# Reading a helical surface of FliS, mutation by mutation

The surface in question is a stretch of neighbouring helices on FliS, a flagellar secretion chaperone from an unclassified Acidobacteriota bacterium. It mixes leucines, isoleucines and tryptophans with charged side chains. A 91-residue minibinder covered it, mainly with its second and third helices.

Target: MVHASRAAQHYVQTQVRSSSPLELVVMLYDGAIRSVTTALDAMARGDIRTRRDAISKALAIVGELQGTLNMERGGEIAERLDALYTWMTDSIVEATVKQDPKPLEDVRRILDVLRDGWQQIAARPVPEPVA

Starting binder: MKEELLEELFEGSDVDPIQFAIAKSAAKILLEYEDEINSEAFLYALEILVSYKKYLKKKGNYEGLYFFYKALKEFSKKVRKKIIEKIKEDE

Predicted structure:
Amino acid sequence: MVHASRAAQHYVQTQVRSSSPLELVVMLYDGAIRSVTTALDAMARGDIRTRRDAISKALAIVGELQGTLNMERGGEIAERLDALYTWMTDSIVEATVKQDPKPLEDVRRILDVLRDGWQQIAARPVPEPVA
Amino acid sequence: MKEELLEELFEGSDVDPIQFAIAKSAAKILLEYEDEINSEAFLYALEILVSYKKYLKKKGNYEGLYFFYKALKEFSKKVRKKIIEKIKEDE
């Protein structure tokens, strides 16, 4: 049973014709990376309101990624990825509480690696027959 | 260059492409954090990579296991030792 959030529903609606679950995941990763980058930039210049809004959005998107993960199909690897998403949200909160950009920089690096992996699969033309 | 070799070495036949992509990403994270082998980022990626080895074994995918262990030789000695320790711990 798949339960999509409002943000995921907006992305799905824009991508209905060519979209796949993988394209939705990549779009969510892009949003999370943008939000974390905005938060890091705001932290560096002391813009507390922008940082708070960006952190809130980053938490929401990572929660959506975690919520769309299908544990019934993923097995043990999905369980470990679920634990990684939990660690990401904990790290985002830690960065805010300690006013330390390091945990947030780590989250961005890991999101970047994972996004690249998902994007490579989503970009492959083999699953969509042309003729 | 290391990334290209890891991609080639992890391309075993008859694997779920999603699980393969996640495992490959975990291997890349281990490489990026090779100087911080006790960091939480390293340890979470380590658990993902080892779970992929378990998946291969449960499927009886011995070609995939051959490539998995071959790919370990592309890691530094300290990272390889940590991976092997985790595999033995879970067995």
């Amino acid at each position: 049973m798949v339960h999509a959030s409002r943000a995921a529903q907006h992305y799905v609606q824009t991508q209905v014709r060519s979209s796949s679950p993988l394209e939705l995941v990549v779009m969510l990763y892009d949003g999370a990376i943008r939000s974390v980058t905005t938060a890091l930039d705001a932290m560096a210049r002391g813009d507390i309101r922008t940082r708070r809004d960006a952190i809130s959005k980053a938490l929401a998107i990572v929660g959506e990624l975690q919520g769309t993960l299908n544990m019934e199909r993923g097995g043990e690897i999905a369980e470990r990825l679920d634990a990684l998403y939990t660690w990401m949200t904990d790290s985002i909160v830690e960065a805010t509480v300690k006013q330390d950009p390091k945990p947030l920089e780590d989250v961005r690096r890991i999101l970047d690696v994972l996004r690249d992996g998902w994007q490579q699969i989503a970009a492959r033309p083999v699953p969509e027959p042309v003729a | 260059m290391k990334e290209e070799l890891l991609e080639e070495l992890f391309e075993g036949s008859d694997v779920d492409p999603i699980q393969f992509a996640i495992a490959k990403s975990a291997a890349k994270i281990l490489l990026e954090y090779e100087d911080e082998i006790n960091s939480e980022a390293f340890l979470y990626a380590l658990e993902i990579l080892v779970s992929y080895k378990k998946y291969l074994k449960k499927k009886g995918n011995y070609e995939g296991l051959y490539f998995f262990y071959k790919a370990l030789k592309e890691f530094s000695k300290k990272v390889r030792k940590k991976i092997i320790e985790k595999i033995k711990e879970d067995e």

All the structures and outcomes here came from computation, and none was checked by experiment. A script chose the mutations, and each design was built on and compared with the incumbent, the best design up to then. Mutations always refer to the binder.

## 1. Q19F+S25I+Y44L

We began on both contact helices: Q19 lay against target I77, S25 against L114, and Y44 across A83, L84 and W87. The result was a large predicted loss, with no reliable placement of the binder. Isoleucine may have crowded the serine's site, or leucine covered less than tyrosine, but the mutations could not be separated.

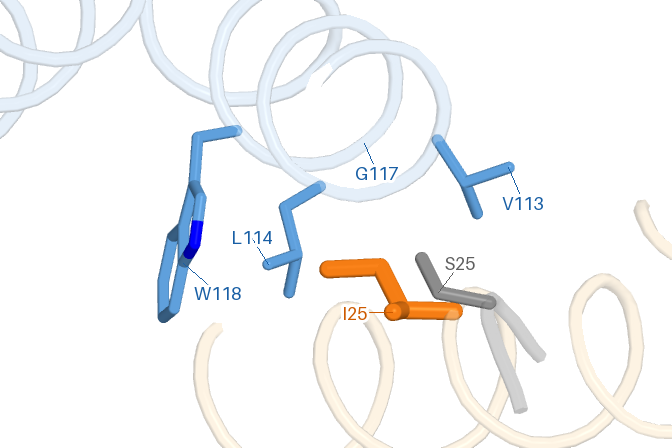
S25I near target V113, L114, G117 and W118, with the old side chain gray, the new one orange and target residues blue. Dashes in these pictures mark polar contacts in a single prediction; some don't hold up in repeat predictions, and the text doesn't count them.

## 2. I18Y

On helix 2, I18 nestled against target L22 and W118. Tyrosine here was predicted to impair binding. The binder's position became uncertain, so we can only infer that a long ring with a polar tip suited this greasy spot less than a compact aliphatic group.

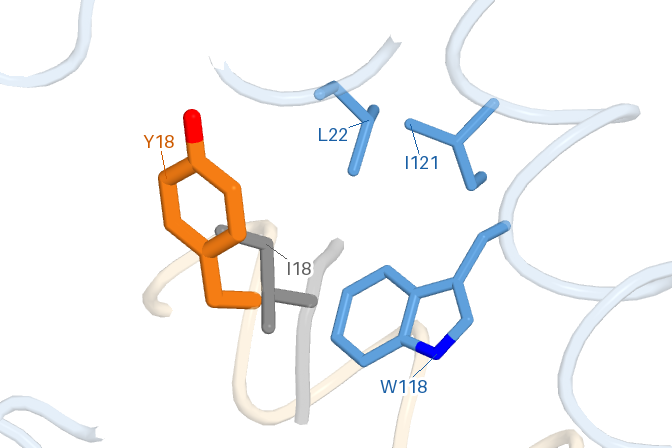
I18Y beside target L22, W118 and I121.

## 3. I29V+E40H+E47K

I29 touched target I110 and V113, E40 hydrogen-bonded to W87, and E47 formed a salt bridge with R80. This design ranked far lower and yielded no dependable complex. Lysine facing arginine would turn attraction into repulsion, a plausible cause, although either other mutation could have contributed.

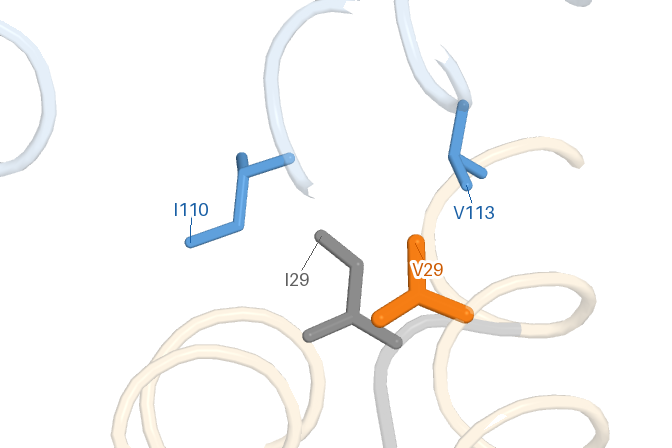
I29V with target I110 and V113.

## 4. P17L

P17, early in helix 2, only grazed target I121. With leucine, predicted affinity was higher, and this design became the incumbent. L17 rested on target I121 and R124, the binder shifted, and its L9 reached target P21. The longer hydrophobic side chain probably covered surface that proline could hardly reach.

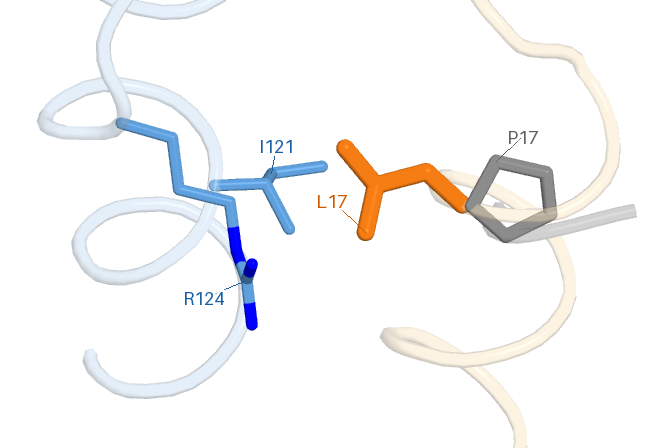
P17L alongside target I121 and R124.

## 5. L17M+A21Q+I48Y

Going in, L17 contacted target I121 and R124, A21 sat against I121, and I48 against R80. Together the replacements were predicted to impair binding severely, and no clear docking emerged. Glutamine and tyrosine both added bulk and polarity, perhaps more than the interface could hold, but neither was tested alone.

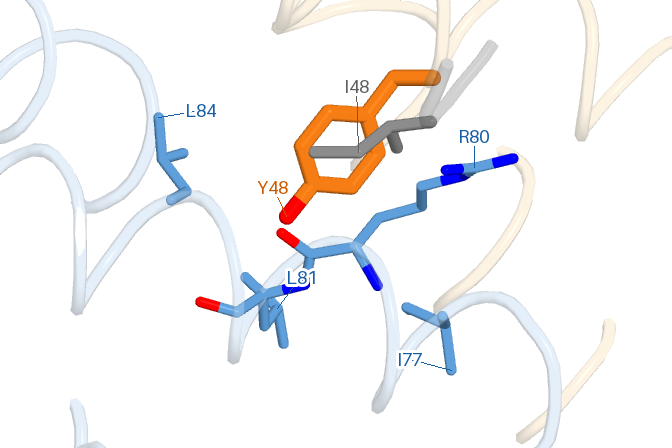
I48Y among target I77, R80, L81 and L84.

## 6. E47S

On helix 3, E47 lay along target R80 and paired with its charge. Serine brought a large predicted loss. It scarcely reached the arginine, and the binder shifted, losing the contact between its L9 and target P21, although binder S25 gained a hydrogen bond to the target's V113 backbone. Glutamate's length and negative charge probably both mattered.

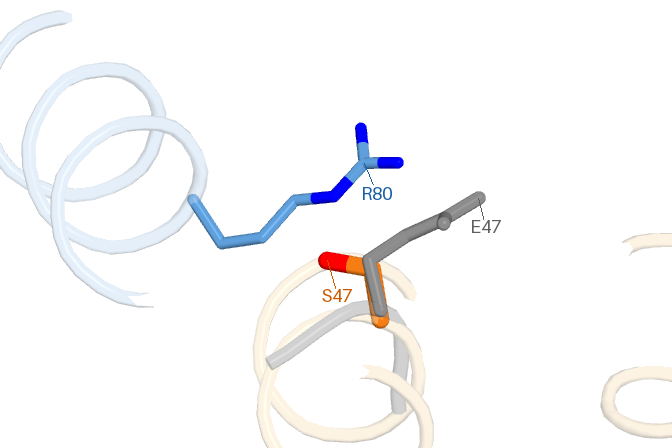
E47S opposite target R80.

## 7. E32W

In the incumbent, E32 leaned on target R109. Predicted affinity was much lower with tryptophan, and the complex could not be modelled with confidence. A flexible acid is a natural neighbour for arginine, whereas the rigid, neutral indole may have found no room.

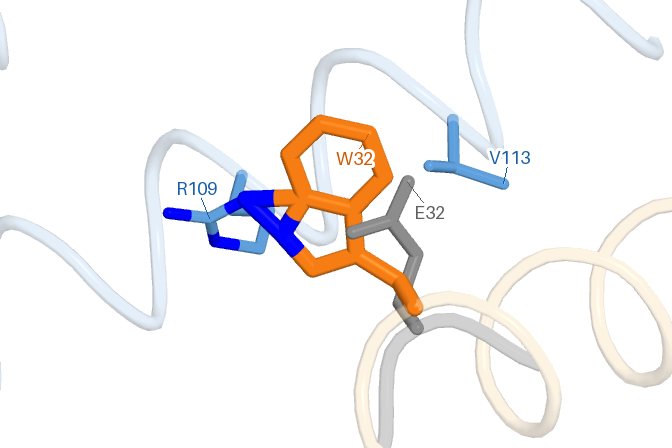
E32W near target R109 and V113.

## 8. K28F+A41H+Y44F

K28 touched target V113 and formed a salt bridge with D116. A41 met target W87, and Y44 spanned A83, L84 and W87. The combination ranked far below the incumbent.

The binder took a different pose, with F28 on target R109 and I110, H41 hydrogen-bonded to W87 and E94, and F44 keeping the tyrosine's partners. The new bonds apparently did not compensate for the rearrangement, whichever mutation drove it.

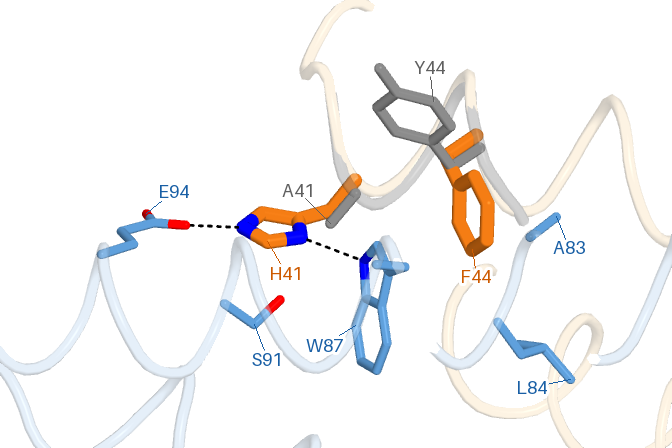
Y44F and A41H with target A83, L84, W87, S91 and E94, the old binder laid onto the new pose.

## 9. Y33T

Y33, late in helix 2, rested against target D106 and R109 and hydrogen-bonded to the aspartate. A large predicted loss followed the change to threonine, with no trustworthy pose. Threonine keeps a hydroxyl, but probably lacked the ring's reach and broad surface.

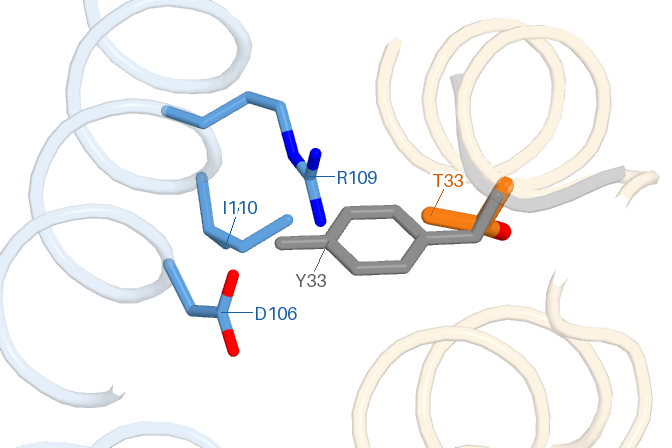
Y33T facing target D106, R109 and I110.

## 10. S51N

S51, on helix 3, sat against target E76 and I77, with a hydrogen bond to E76. Asparagine was predicted to impair binding greatly, leaving the binder's placement unresolved. It can also donate hydrogen bonds, so its extra size seems the likelier problem.

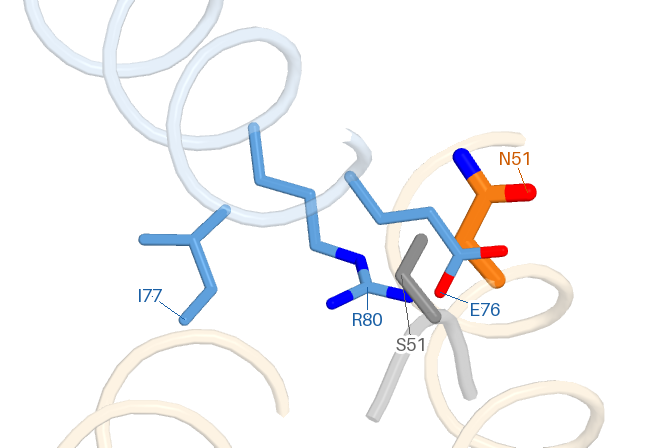
S51N next to target E76, I77 and R80.

## 11. E40V

E40 both touched target W87 and hydrogen-bonded to it. With valine, the design ranked much lower. Contact with the tryptophan survived without the bond, and the binder shifted, separating its L9 from target P21 and loosening its Y33 from target D106. Glutamate, which can accept a hydrogen bond from the indole, may have helped hold the pose.

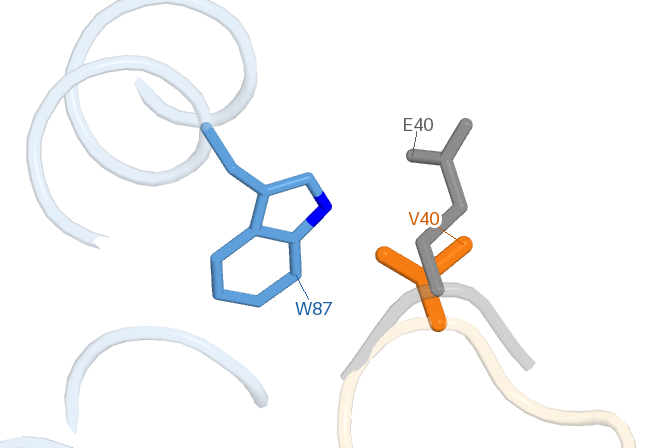
V40 and the original glutamate of E40V at target W87.

## 12. E40R

The same glutamate, bonded to target W87, now became arginine. This was a predicted loss, though a smaller one than with valine. R40 touched W87 without a hydrogen bond, while binder S25 bonded to the target's V113 backbone. A long side chain perhaps preserved more packing, but arginine cannot replace glutamate as an acceptor.

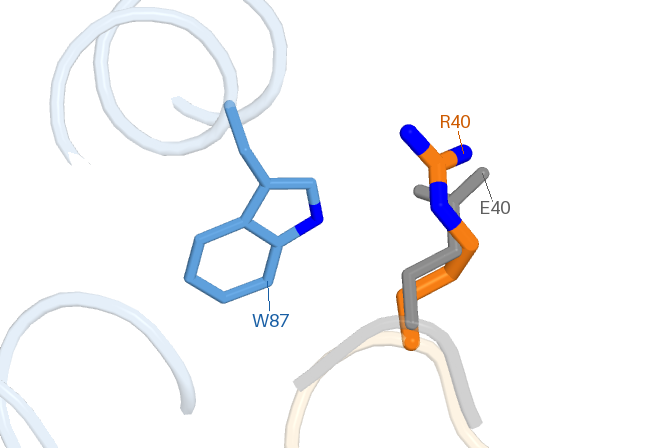
E40R against target W87.

## 13. I29L+A41G+K54M

I29 lay on target I110 and V113, A41 on W87, and K54 formed a salt bridge with E76. Predicted affinity was far lower, and no convincing complex appeared. Glycine tends to destabilize helices and methionine cannot form a salt bridge, but this design could not tell us which mutation was responsible.

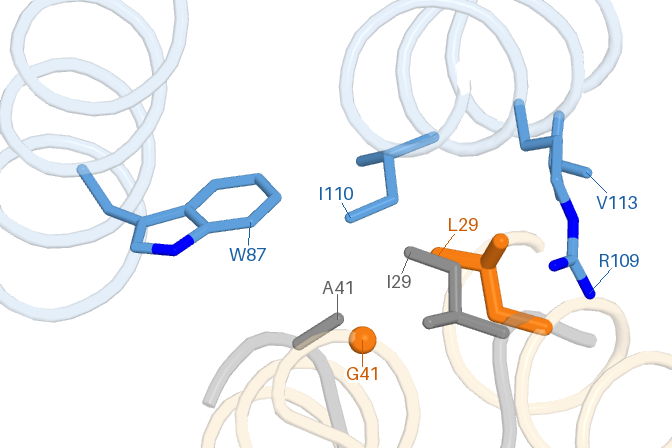
I29L and A41G with target W87, R109, I110 and V113.

## 14. Y33Q

We returned to Y33, with its hydrogen bond to target D106 and its contact with R109. Glutamine gave a large predicted loss and no reliable pose. As with threonine, a polar group was not enough, suggesting that the aromatic ring itself mattered.

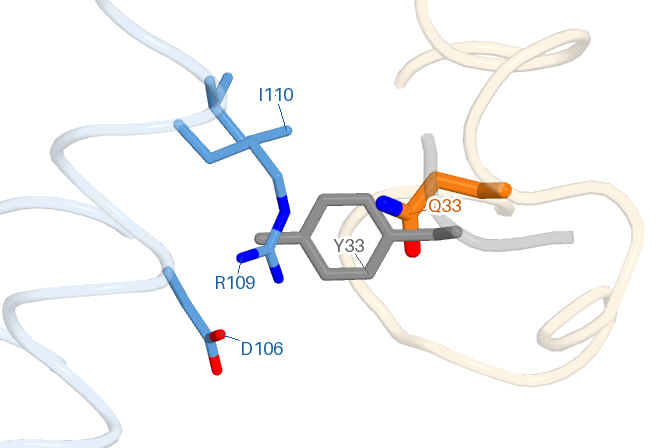
Y33Q near target D106, R109 and I110.

## 15. S51A

This mutation removed the hydroxyl through which S51 bonded to target E76, beside I77. It was predicted to improve binding, and the design took over as incumbent, carrying P17L+S51A.

A51 still touched both target residues. Elsewhere, binder S25 bonded to the target's V113 backbone and binder K28 lost its salt bridge to target D116. Taken with the asparagine result, this suggests a tight site where small size, and perhaps alanine's liking for helices, outweighed a hydrogen bond.

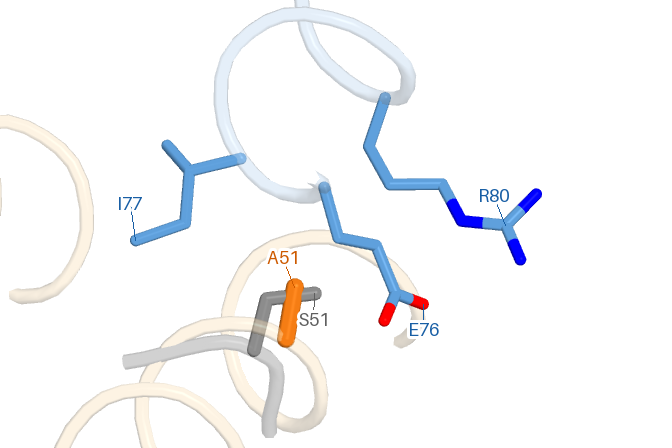
S51A beside target E76, I77 and R80.

## 16. E8Y+G12L+Q19W

E8 and G12, on helix 1, had no lasting target contact, while Q19 touched target I77 and hydrogen-bonded to the G74 backbone. The design ranked far lower.

Y8 and L12 found no steady partner, and W19 traded the hydrogen bond for contact with target A78, keeping I77. The binder shifted, and its E32 left target R109, although binder K28 regained its salt bridge. Added hydrophobic bulk evidently bought little in this combination.

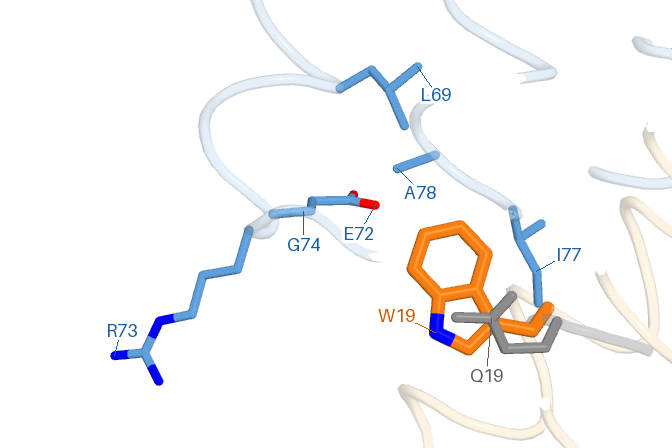
Q19W amid target L69, E72, R73, G74, I77 and A78.

## 17. L6Y+A21E+A41F

L6, on helix 1, made no steady target contact, while the small A21 and A41 met target I121 and W87, respectively. The three were predicted to impair binding substantially.

Yet contacts appeared: Y6 reached target G67 and T68, E21 paired with R124, and F41 spread over W87, D106, R109 and I110. In the shifted pose, binder Y33 lost target D106, and binder E32 lost R109. Phenylalanine may have displaced these neighbours, though it was never tried alone.

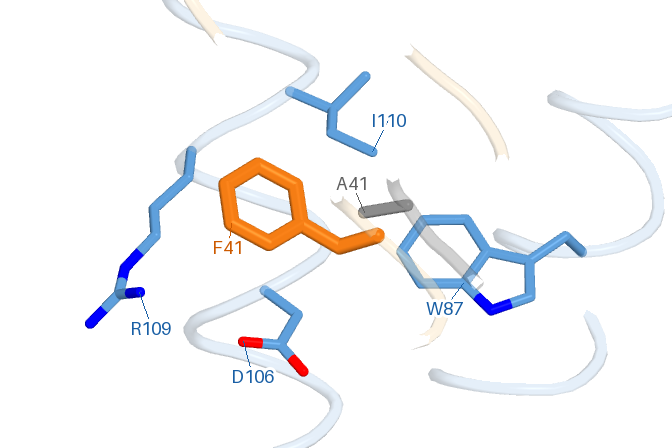
A41F with target W87, D106, R109 and I110.

## 18. G12W+L17K+I22F

G12 had no steady partner, L17 rested on target I121 and R124, and I22 sat among I77, L81 and W118. The outcome was a large predicted loss. W12 stayed unengaged, K17 only brushed the leucine's partners, and F22 kept the isoleucine's, while binder I48 lost target L84. Lysine near an arginine, or crowding by phenylalanine, could each have contributed.

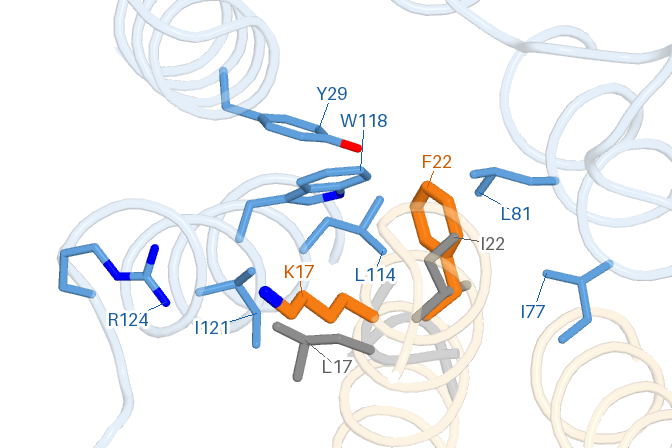
I22F and L17K with target Y29, I77, L81, L114, W118, I121 and R124.

## 19. Q19N+K24Y+I29L

Q19 touched target I77 and bonded to the G74 backbone, K24 hydrogen-bonded to Q120, and I29 lay on I110 and V113. Predicted affinity was higher, making this the new incumbent.

Y24 kept a hydrogen bond to target Q120 and laid its ring across G117, Q120 and I121. N19 retained target I77 without the backbone bond, and L29 kept the isoleucine's partners. As the binder shifted, its V15 reached target R73, its F20 met I121, and its L17 moved from I121 to L22. The tyrosine's added surface is an attractive explanation, but no design isolated it. Leucine at 29, part of the loss in design 13, was at least tolerated here.

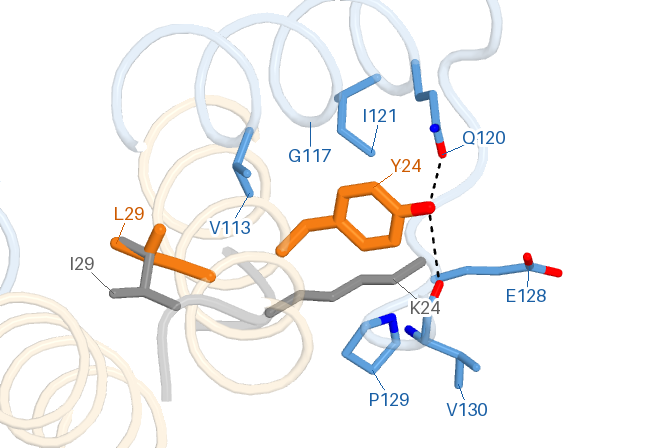
K24Y and I29L with target V113, G117, Q120, I121, E128, P129 and V130.

## What the predictions favor on FliS

That last design was the best overall. It carried P17L+Q19N+K24Y+I29L+S51A and ranked far above the start, with a confidently predicted interface.

Final binder: MKEELLEELFEGSDVDLINFAIAYSAAKLLLEYEDEINSEAFLYALEILVAYKKYLKKKGNYEGLYFFYKALKEFSKKVRKKIIEKIKEDE

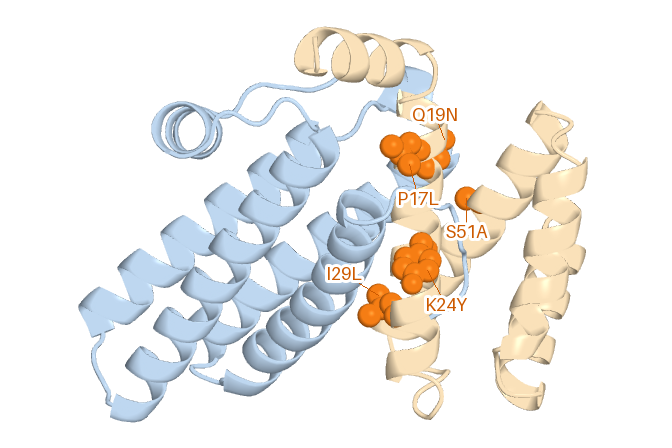
The whole final complex, with the target pale blue, the binder pale orange and side chains that differ from the start as orange spheres.

The predictions favor aliphatic side chains along helix 2: binder L17 and I18 at target L22, I22 among I77, L81 and W118, and L29 at I110 and V113. Aromatic rings suited binder position 33, over target R109 and I110, and, on less direct evidence, positions 24, over G117 and I121, and 44, over A83, L84 and W87.

Around this core, they favor complementary charges, most clearly binder E47 at target R80 and E32 at R109. The final model also paired binder K28 with target D116 and K54 with E76. Glutamate remained the preferred residue at binder position 40, although its hydrogen bond to target W87 was absent in the final pose.

Finally, they favor alanine at binder position 51, and probably small residues at 21, 25 and 41, which were enlarged only alongside other mutations. They argue against bulky rings at 18 or 32, removing the ring at 33 or the acid at 40 or 47, and gaining new contacts at the expense of the existing fit.